A binder for this site had to cover exposed hydrocarbon while satisfying the charged and polar groups beside it. The target, a helix-turn-helix DNA binding domain protein, presented helical leucines and alanines bordered by acidic side chains, with a run of serines and an aspartate-bearing loop nearby. The binder was a nanobody. All structures here were computed, and every statement about binding is a prediction drawn from scoring a modeled interface, not a measurement.

Target sequence: MAPTDDAPRHPSVQHTLELLSSSDELLAKYLAGVPFSGQEQVVRSVNYTAQEVAQHLSDGPELAAGLRKLLEARDCFERQAQIDADG

Starting nanobody: QWQLVESGGGLVQAGGSLRLSCTASGFTSRIRIMGWYRQTAGNEREWVAFILSSGKLVYADSVEGRFTISRDNAKNTVYLQMNSLKPEDTAVYYCAAYAQNIWTGREILYWGQGTPVTVSS

Co-folded model of the target and the binder:
């Protein structure tokens, strides 16, 4: 059975989930059990939440909007983490 | 149907070498990371080495300098060259592929069947 026999997601959901995807380096650290920096942990926590939510909810306007808001929240958290690192 | 097919395991004396291979086929998901884990009896699987889609190589401290991971993109095959083997390298070695479904965005870690490696003193 091919991995793609799941039904495709609505493009707006799919696109936002791709943006809420961790980098290969961050994924490698996660898979290796290597500790994250505070900034890395923030990004991973948001991205993981997005993936978990999407697995349990059907496509629709509220899911799409929620994921977009989560992406916006991640941007804010990353900015705060950078401010903390500069301080 | 996706497959991860491992080969190259076996019995070797300490100080010897083995080369493991893992061929991925049938994946319609985008493979982002391939690599190897190993597991000794009674313990959790531990990572050994990864190769990222960028080609970047990542190694566990316990194997760096002795093991080399590489990839042959034409054959969708990843290799683990294991040199200077020690009895503590004895384990079942698992190929792993971390892939993302291009349609749903779902990310899944896929496992091979495992290939036993025994390093005798």
């Amino acid at each position: 059975m091919a991995p793609t026999d799941d039904a495709p997601r609505h493009p707006s959901v799919q696109h936002t989930l791709e943006l809420l995807s961790s980098s290969d380096e961050l994924l490698a650290k996660y898979l290796a059990g290597v500790p994250f920096s505070g900034q890395e942990q923030v990004v991973r926590s948001v991205n993981y939440t997005a993936q978990e939510v999407a697995q349990h909810l059907s496509d629709g306007p509220e899911l799409a909007a929620g994921l977009r808001k989560l992406l916006e929240a991640r941007d804010c958290f990353e900015r705060q983490a950078q401010i903390d690192a500069d301080g | 149907q996706w497959q991860l097919v491992e080969s190259g395991g076996g019995l070797v004396q300490a100080g010897g070498s083995l080369r493991l291979s893992c061929t991925a086929s049938g994946f319609t998901s985008r493979i982002r990371i391939m690599g190897w884990y190993r597991q000794t009896a009674g313990n959790e699987r531990e990572w050994v080495a990864f190769i990222l889609s960028s080609g970047k190589l990542v190694y566990a401290d316990s194997v760096e300098g002795r093991f080399t991971i590489s990839r042959d993109n034409a054959k969708n095959t990843v290799y683990l060259q294991m040199n200077s083997l020690k009895p503590e390298d004895t384990a079942v070695y698992y190929c792993a592929a971390y892939a993302q479904n291009i349609w749903t965005g779902r990310e899944i870690l896929y496992w091979g069947q495992g290939t036993p490696v025994t390093v005798s003193s």

Residues are numbered sequentially along each chain, not by an antibody scheme. Initially, binder I33, W47, F50 and Y98 covered the patch formed by target L27, A28, L31 and A32, while binder R32 and S53 engaged target D24. Each variant was compared with the parent, the best design up to that point, and its changes were carried forward only if it became the new parent.

The first variant combined R32→K, F50→Y and I102→D and was predicted to bind about as well as the parent. Lysine kept the hydrogen bond to target S21 but lost the salt bridge to target D24, tyrosine left target A32, and position 102 lost its backbone hydrogen bond to target Q14. The pose shifted, and new contacts, including a hydrogen bond from binder S54 to target D24, may have compensated.

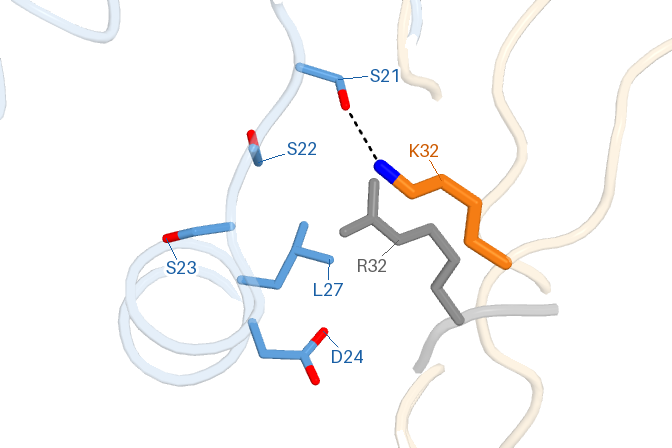
R32→K near target S21, S22 and D24, with the old side chain gray, the new one orange and target residues blue. Here and below, any dashes link polar atoms that lie close in one sampled model; a bond that most other predictions lack is treated as absent in the text.

L52→Q, in CDR2, gave a predicted loss. Leucine had rested against target D24 and E25, whose side chains offer carbon as well as charge. The glutamine variant could not be placed reliably, so its contacts supplied no explanation.

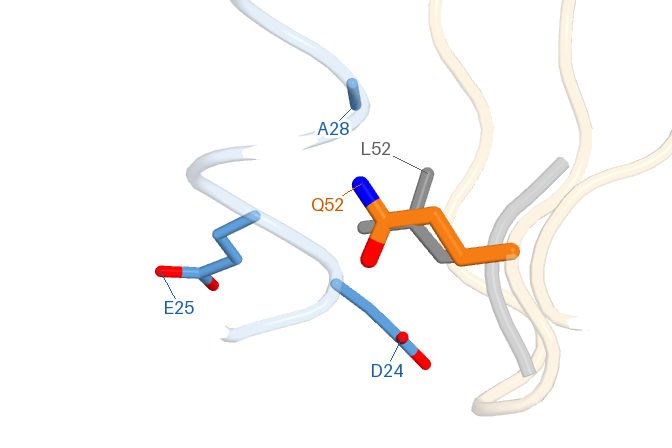
L52→Q with target D24, E25 and A28.

Together, S29→L, R30→S and V58→L left predicted binding essentially unchanged. Neither CDR1 position, 29 or 30, held the target steadily before or after, and the new leucine at 58 only grazed target A28.

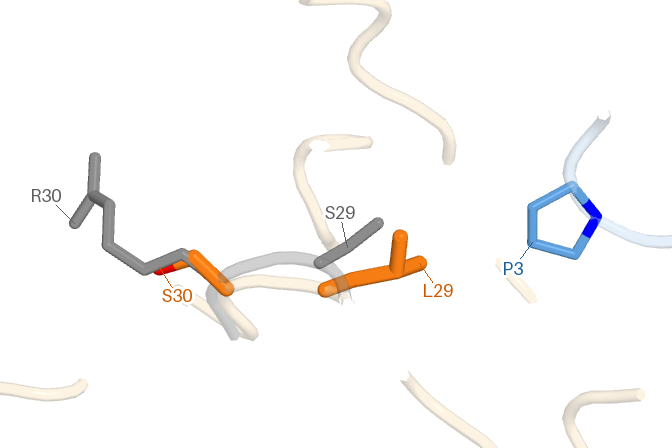
S29→L and R30→S with target P3.

With G105→F, in CDR3, the nanobody was predicted to bind more tightly, and this variant became the parent. Glycine had scarcely reached target Q51, whereas the phenyl ring lay against target Q14, L17 and E18. Covering this helical surface probably helped, as may a new hydrogen bond from binder T104 to target D5.

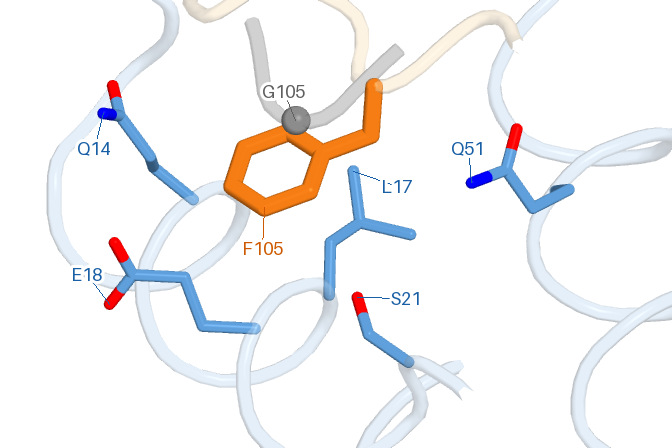
G105→F with target Q14, L17, E18 and Q51.

The variant carrying Y98→L, T104→G and R106→S was inferior by the score. Leucine still met target L27 and L31, but positions 104 and 106 disengaged, giving up a hydrogen bond and a salt bridge to target D5. Releasing that acidic loop was a plausible cause, although no change was isolated.

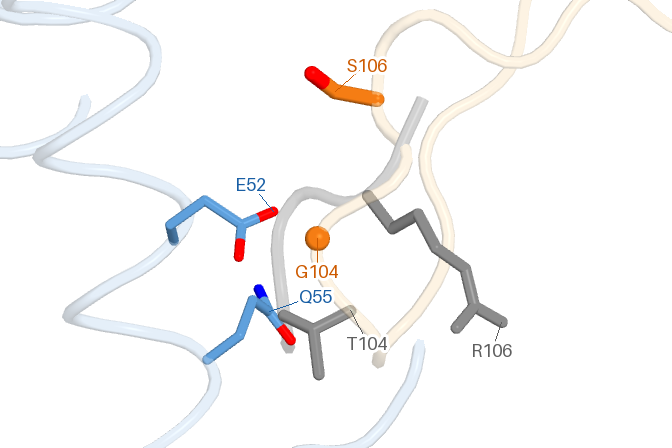
T104→G and R106→S near target E52 and Q55, with the old binder overlaid on the new pose.

W103→H was expected neither to help nor to hurt. The smaller ring lost target D5 but still lay along target D6, A7 and P8, suggesting that tryptophan's full bulk was unnecessary.

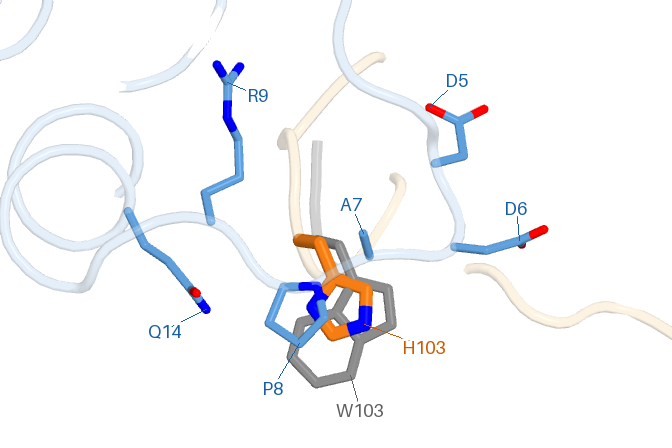
W103→H with target D5 through R9.

W103→R brought a large predicted gain and was carried forward. Where tryptophan had simply leaned on the loop, arginine hydrogen-bonded to the backbone of target T4 and A7, and its own backbone bonded to target R9. A flexible side chain with several donors suits exposed carbonyls, which apparently outweighed the nearby positive charge of target R9.

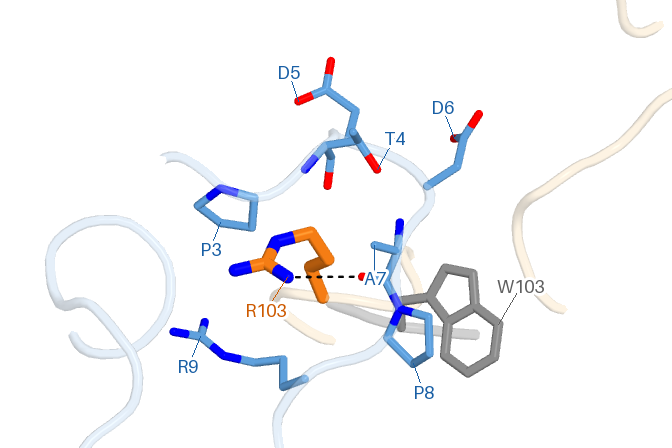
W103→R with the target loop from P3 to R9.

After L109→G, the design was predicted to bind far more weakly. Leucine had covered target L31, which glycine could not reach, and binder I33 and Y98 also lost hydrophobic contacts. This CDR3 leucine therefore seemed to support a whole cluster.

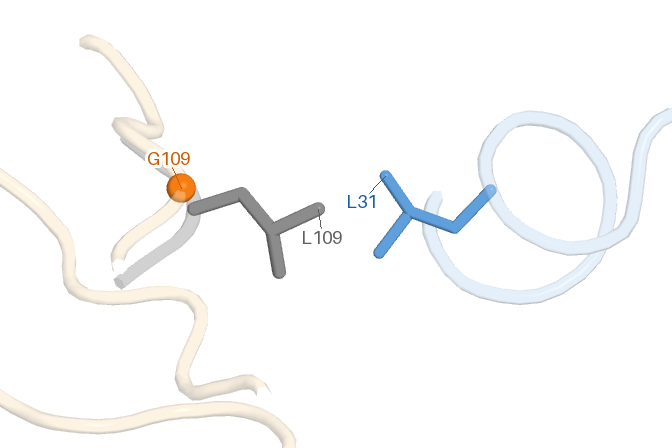
L109→G with target L31.

Y98→L scored about level with the parent. Leucine gave up the ring's contact with target Y30 but retained target L27 and L31, so an aliphatic side chain appeared sufficient.

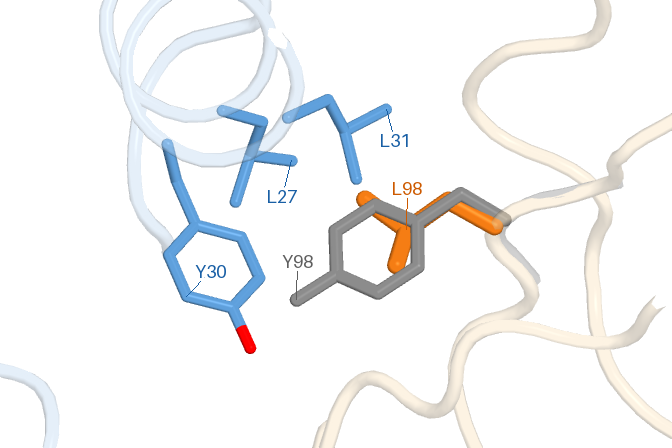
Y98→L with target L27, Y30 and L31.

I102→R was expected to hurt greatly. Isoleucine had fitted against target D6, A7 and P8; arginine kept only the first, and binder R103 lost its hydrogen bond to target T4. Even beside an aspartate, added positive charge seemed a poor substitute for compact packing.

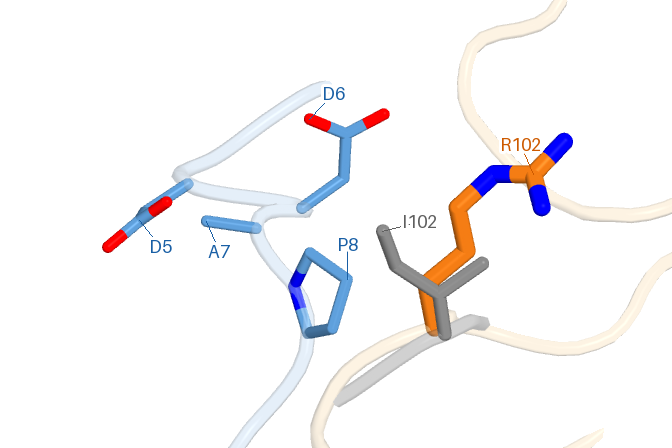
I102→R with target D5 through P8.

Combining I33→V, Y98→F and N101→D produced a large predicted loss. The shorter valine kept target L31 but lost target L27 and A28, and binder S53 no longer bonded to target D24. Phenylalanine preserved tyrosine's contacts, and position 101 had no stable partner either way. Thinner packing at 33 was one possible cause, but the changes were not separated.

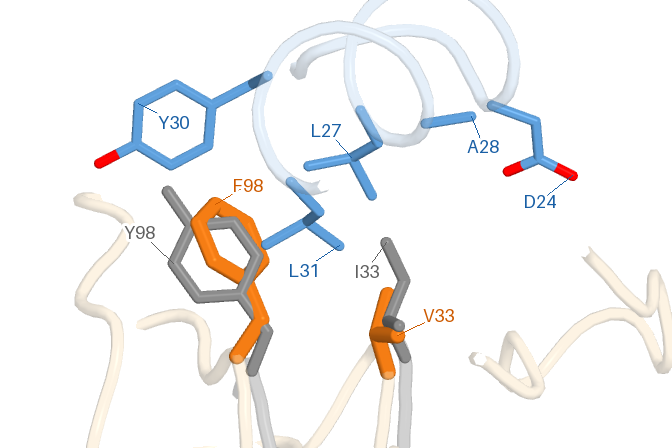
Y98→F and I33→V with target L27, A28, Y30 and L31.

The R106→I variant was predicted to bind much worse. Arginine had only brushed target Q51 and Q55, and isoleucine settled against the latter. The cost may have been indirect, since binder R103 lost its hydrogen bonds to the backbone of target T4 and A7.

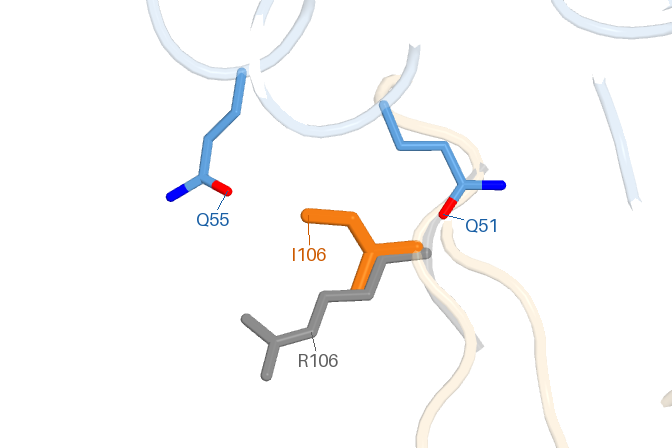
R106→I with target Q51 and Q55.

F105→Y was far inferior by the score. The ring kept its partners, and the hydroxyl added a hydrogen bond to target E18, so local contacts did not explain the result. Elsewhere, binder L52 lost target E25 and binder Y98 lost target Y30.

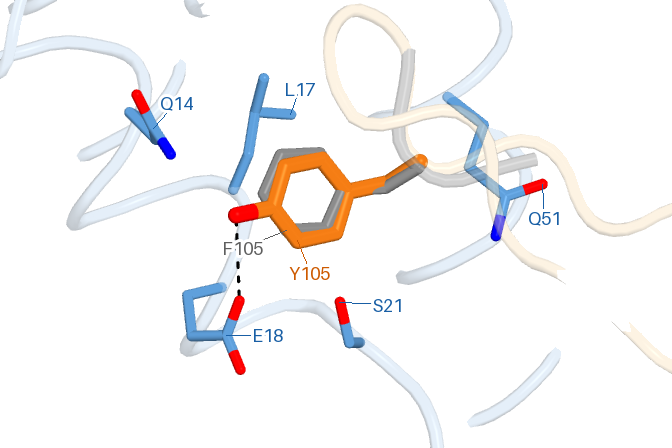
F105→Y with target Q14, L17 and E18.

A variant with S54→N, Y98→L and R106→I was predicted to bind better and became the parent. Serine had hardly reached target D24, whereas asparagine bonded to it through the binder backbone and also hydrogen-bonded to target E25. Binder L98 covered target L27 and L31, and binder I106 met target Q51. Alone, Y98→L had been neutral and R106→I strongly unfavorable, which pointed to the new CDR2 bonds or to cooperation among the changes; S54→N was never tested alone.

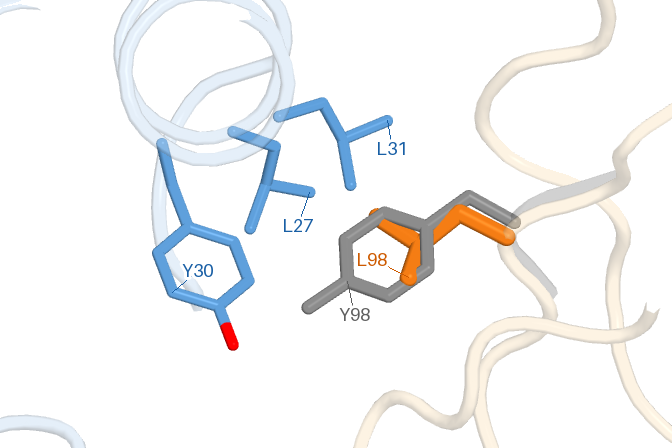
Y98→L, one of three changes, with target L27, Y30 and L31.

R32→Y, I106→Y and L109→I together gave a large predicted loss. The parent residues had supplied a salt bridge to target D24 and contacts with target Q51 and L31, respectively. Tyrosine cannot form that bridge, but without a trustworthy model of the complex the cause remained open.

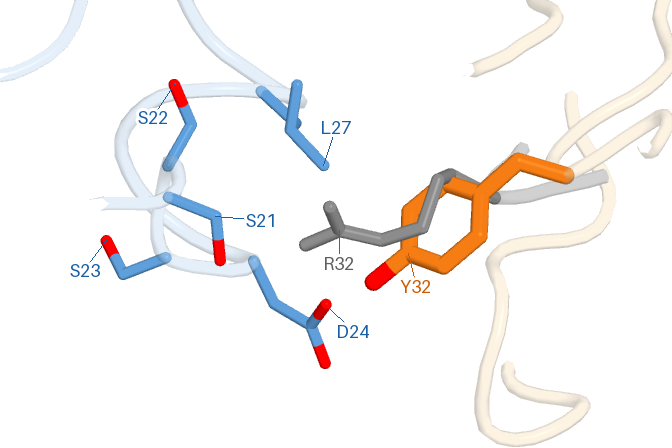
R32→Y with target S21, S22, D24 and L27.

With N54→Y, R103→H and T104→N, the nanobody was predicted to bind much more weakly. Tyrosine lost the hydrogen bonds to target D24 and E25. Histidine exchanged bonds to target A7 and R9 for one to the backbone of target D6, and position 104 moved from target Q55 to target D5. The new bonds apparently failed to replace the old.

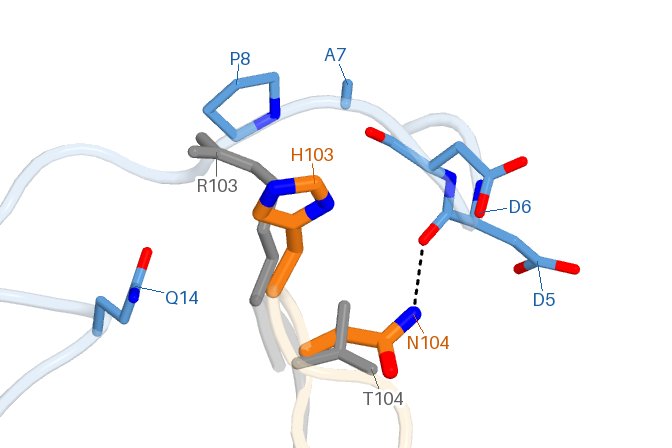
R103→H and T104→N near target D5 through P8, with the old binder overlaid on the new pose.

The combination of I33→F, I102→M and E107→I was expected to hurt substantially. Phenylalanine extended to target D24, methionine only skimmed the loop that isoleucine had fitted, and position 107 lost its hydrogen bond to target Q51. Binder R32, F50 and L52 each lost a contact, perhaps through crowding by the ring, though any of the changes could have contributed.

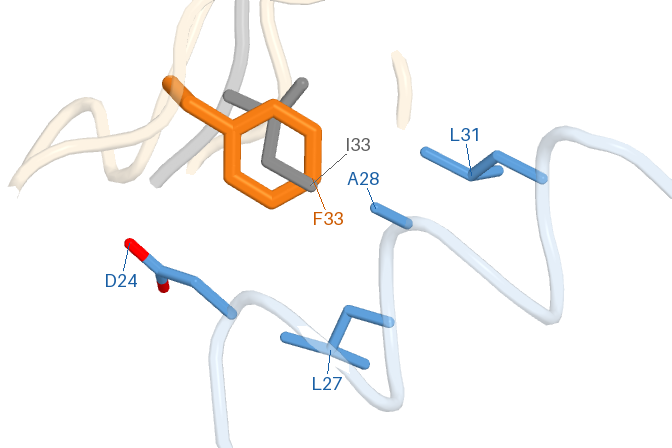
I33→F with target D24, L27, A28 and L31.

F105→G made little predicted difference, and the parent kept phenylalanine. Packing against target Q14, L17 and E18 disappeared, but the backbone bond to target Q51 survived, and binder I102 gained one to target Q14. The ring's earlier benefit thus seemed to depend on the surrounding sequence.

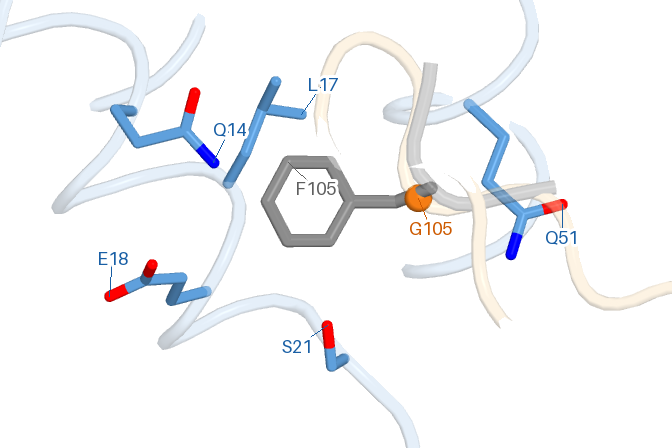
F105→G with target Q14, L17, E18 and Q51.

The L98→D variant was predicted to bind far worse. Aspartate still touched target L27 and L31, but holding a carboxylate against leucines probably cost hydration without supplying a polar partner. Binder S53 and N54 also lost their backbone bonds to target D24.

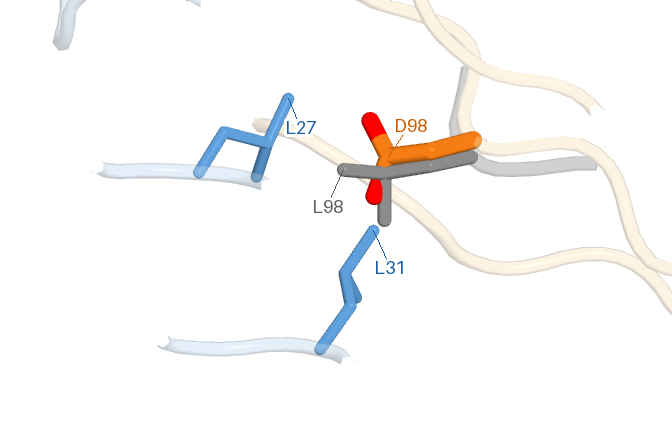
L98→D with target L27 and L31.

The best design overall carried S54→N, Y98→L, W103→R, G105→F and R106→I. It was predicted to bind far better than the start, with a confidently modeled interface.

Final nanobody: QWQLVESGGGLVQAGGSLRLSCTASGFTSRIRIMGWYRQTAGNEREWVAFILSNGKLVYADSVEGRFTISRDNAKNTVYLQMNSLKPEDTAVYYCAALAQNIRTFIEILYWGQGTPVTVSS

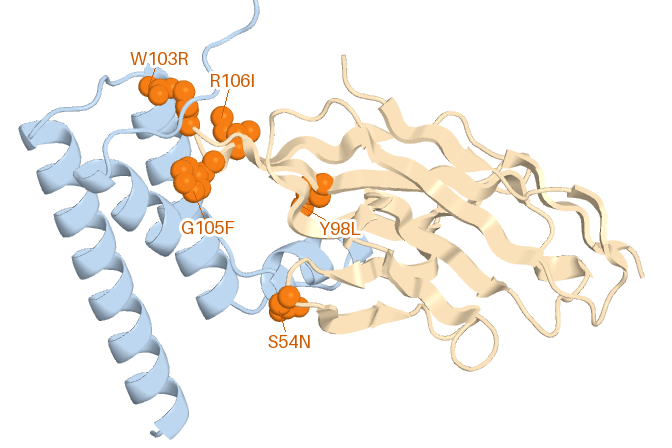
The final complex, with the target pale blue, the binder pale orange and side chains that differ from the start as orange spheres.

For this target, the predictions favored a hydrophobic center with well-matched polar edges. Binder I33, F50, L98 and L109 surrounded target L31, and position 98 accepted either leucine or tyrosine. At the acidic edge, the favored arrangement was a positive side chain at binder position 32 and small hydrogen-bonding ones at 53 and 54. Along the target's N-terminal loop, it was a compact isoleucine at binder position 102 and, as the clearest single predicted gain, arginine at 103. Phenylalanine at 105 and the choice at 106 depended on context. The predictions argued against placing charge at 98, removing the side chain at 109, or introducing arginine at 102, glutamine at 52 or tyrosine at 105.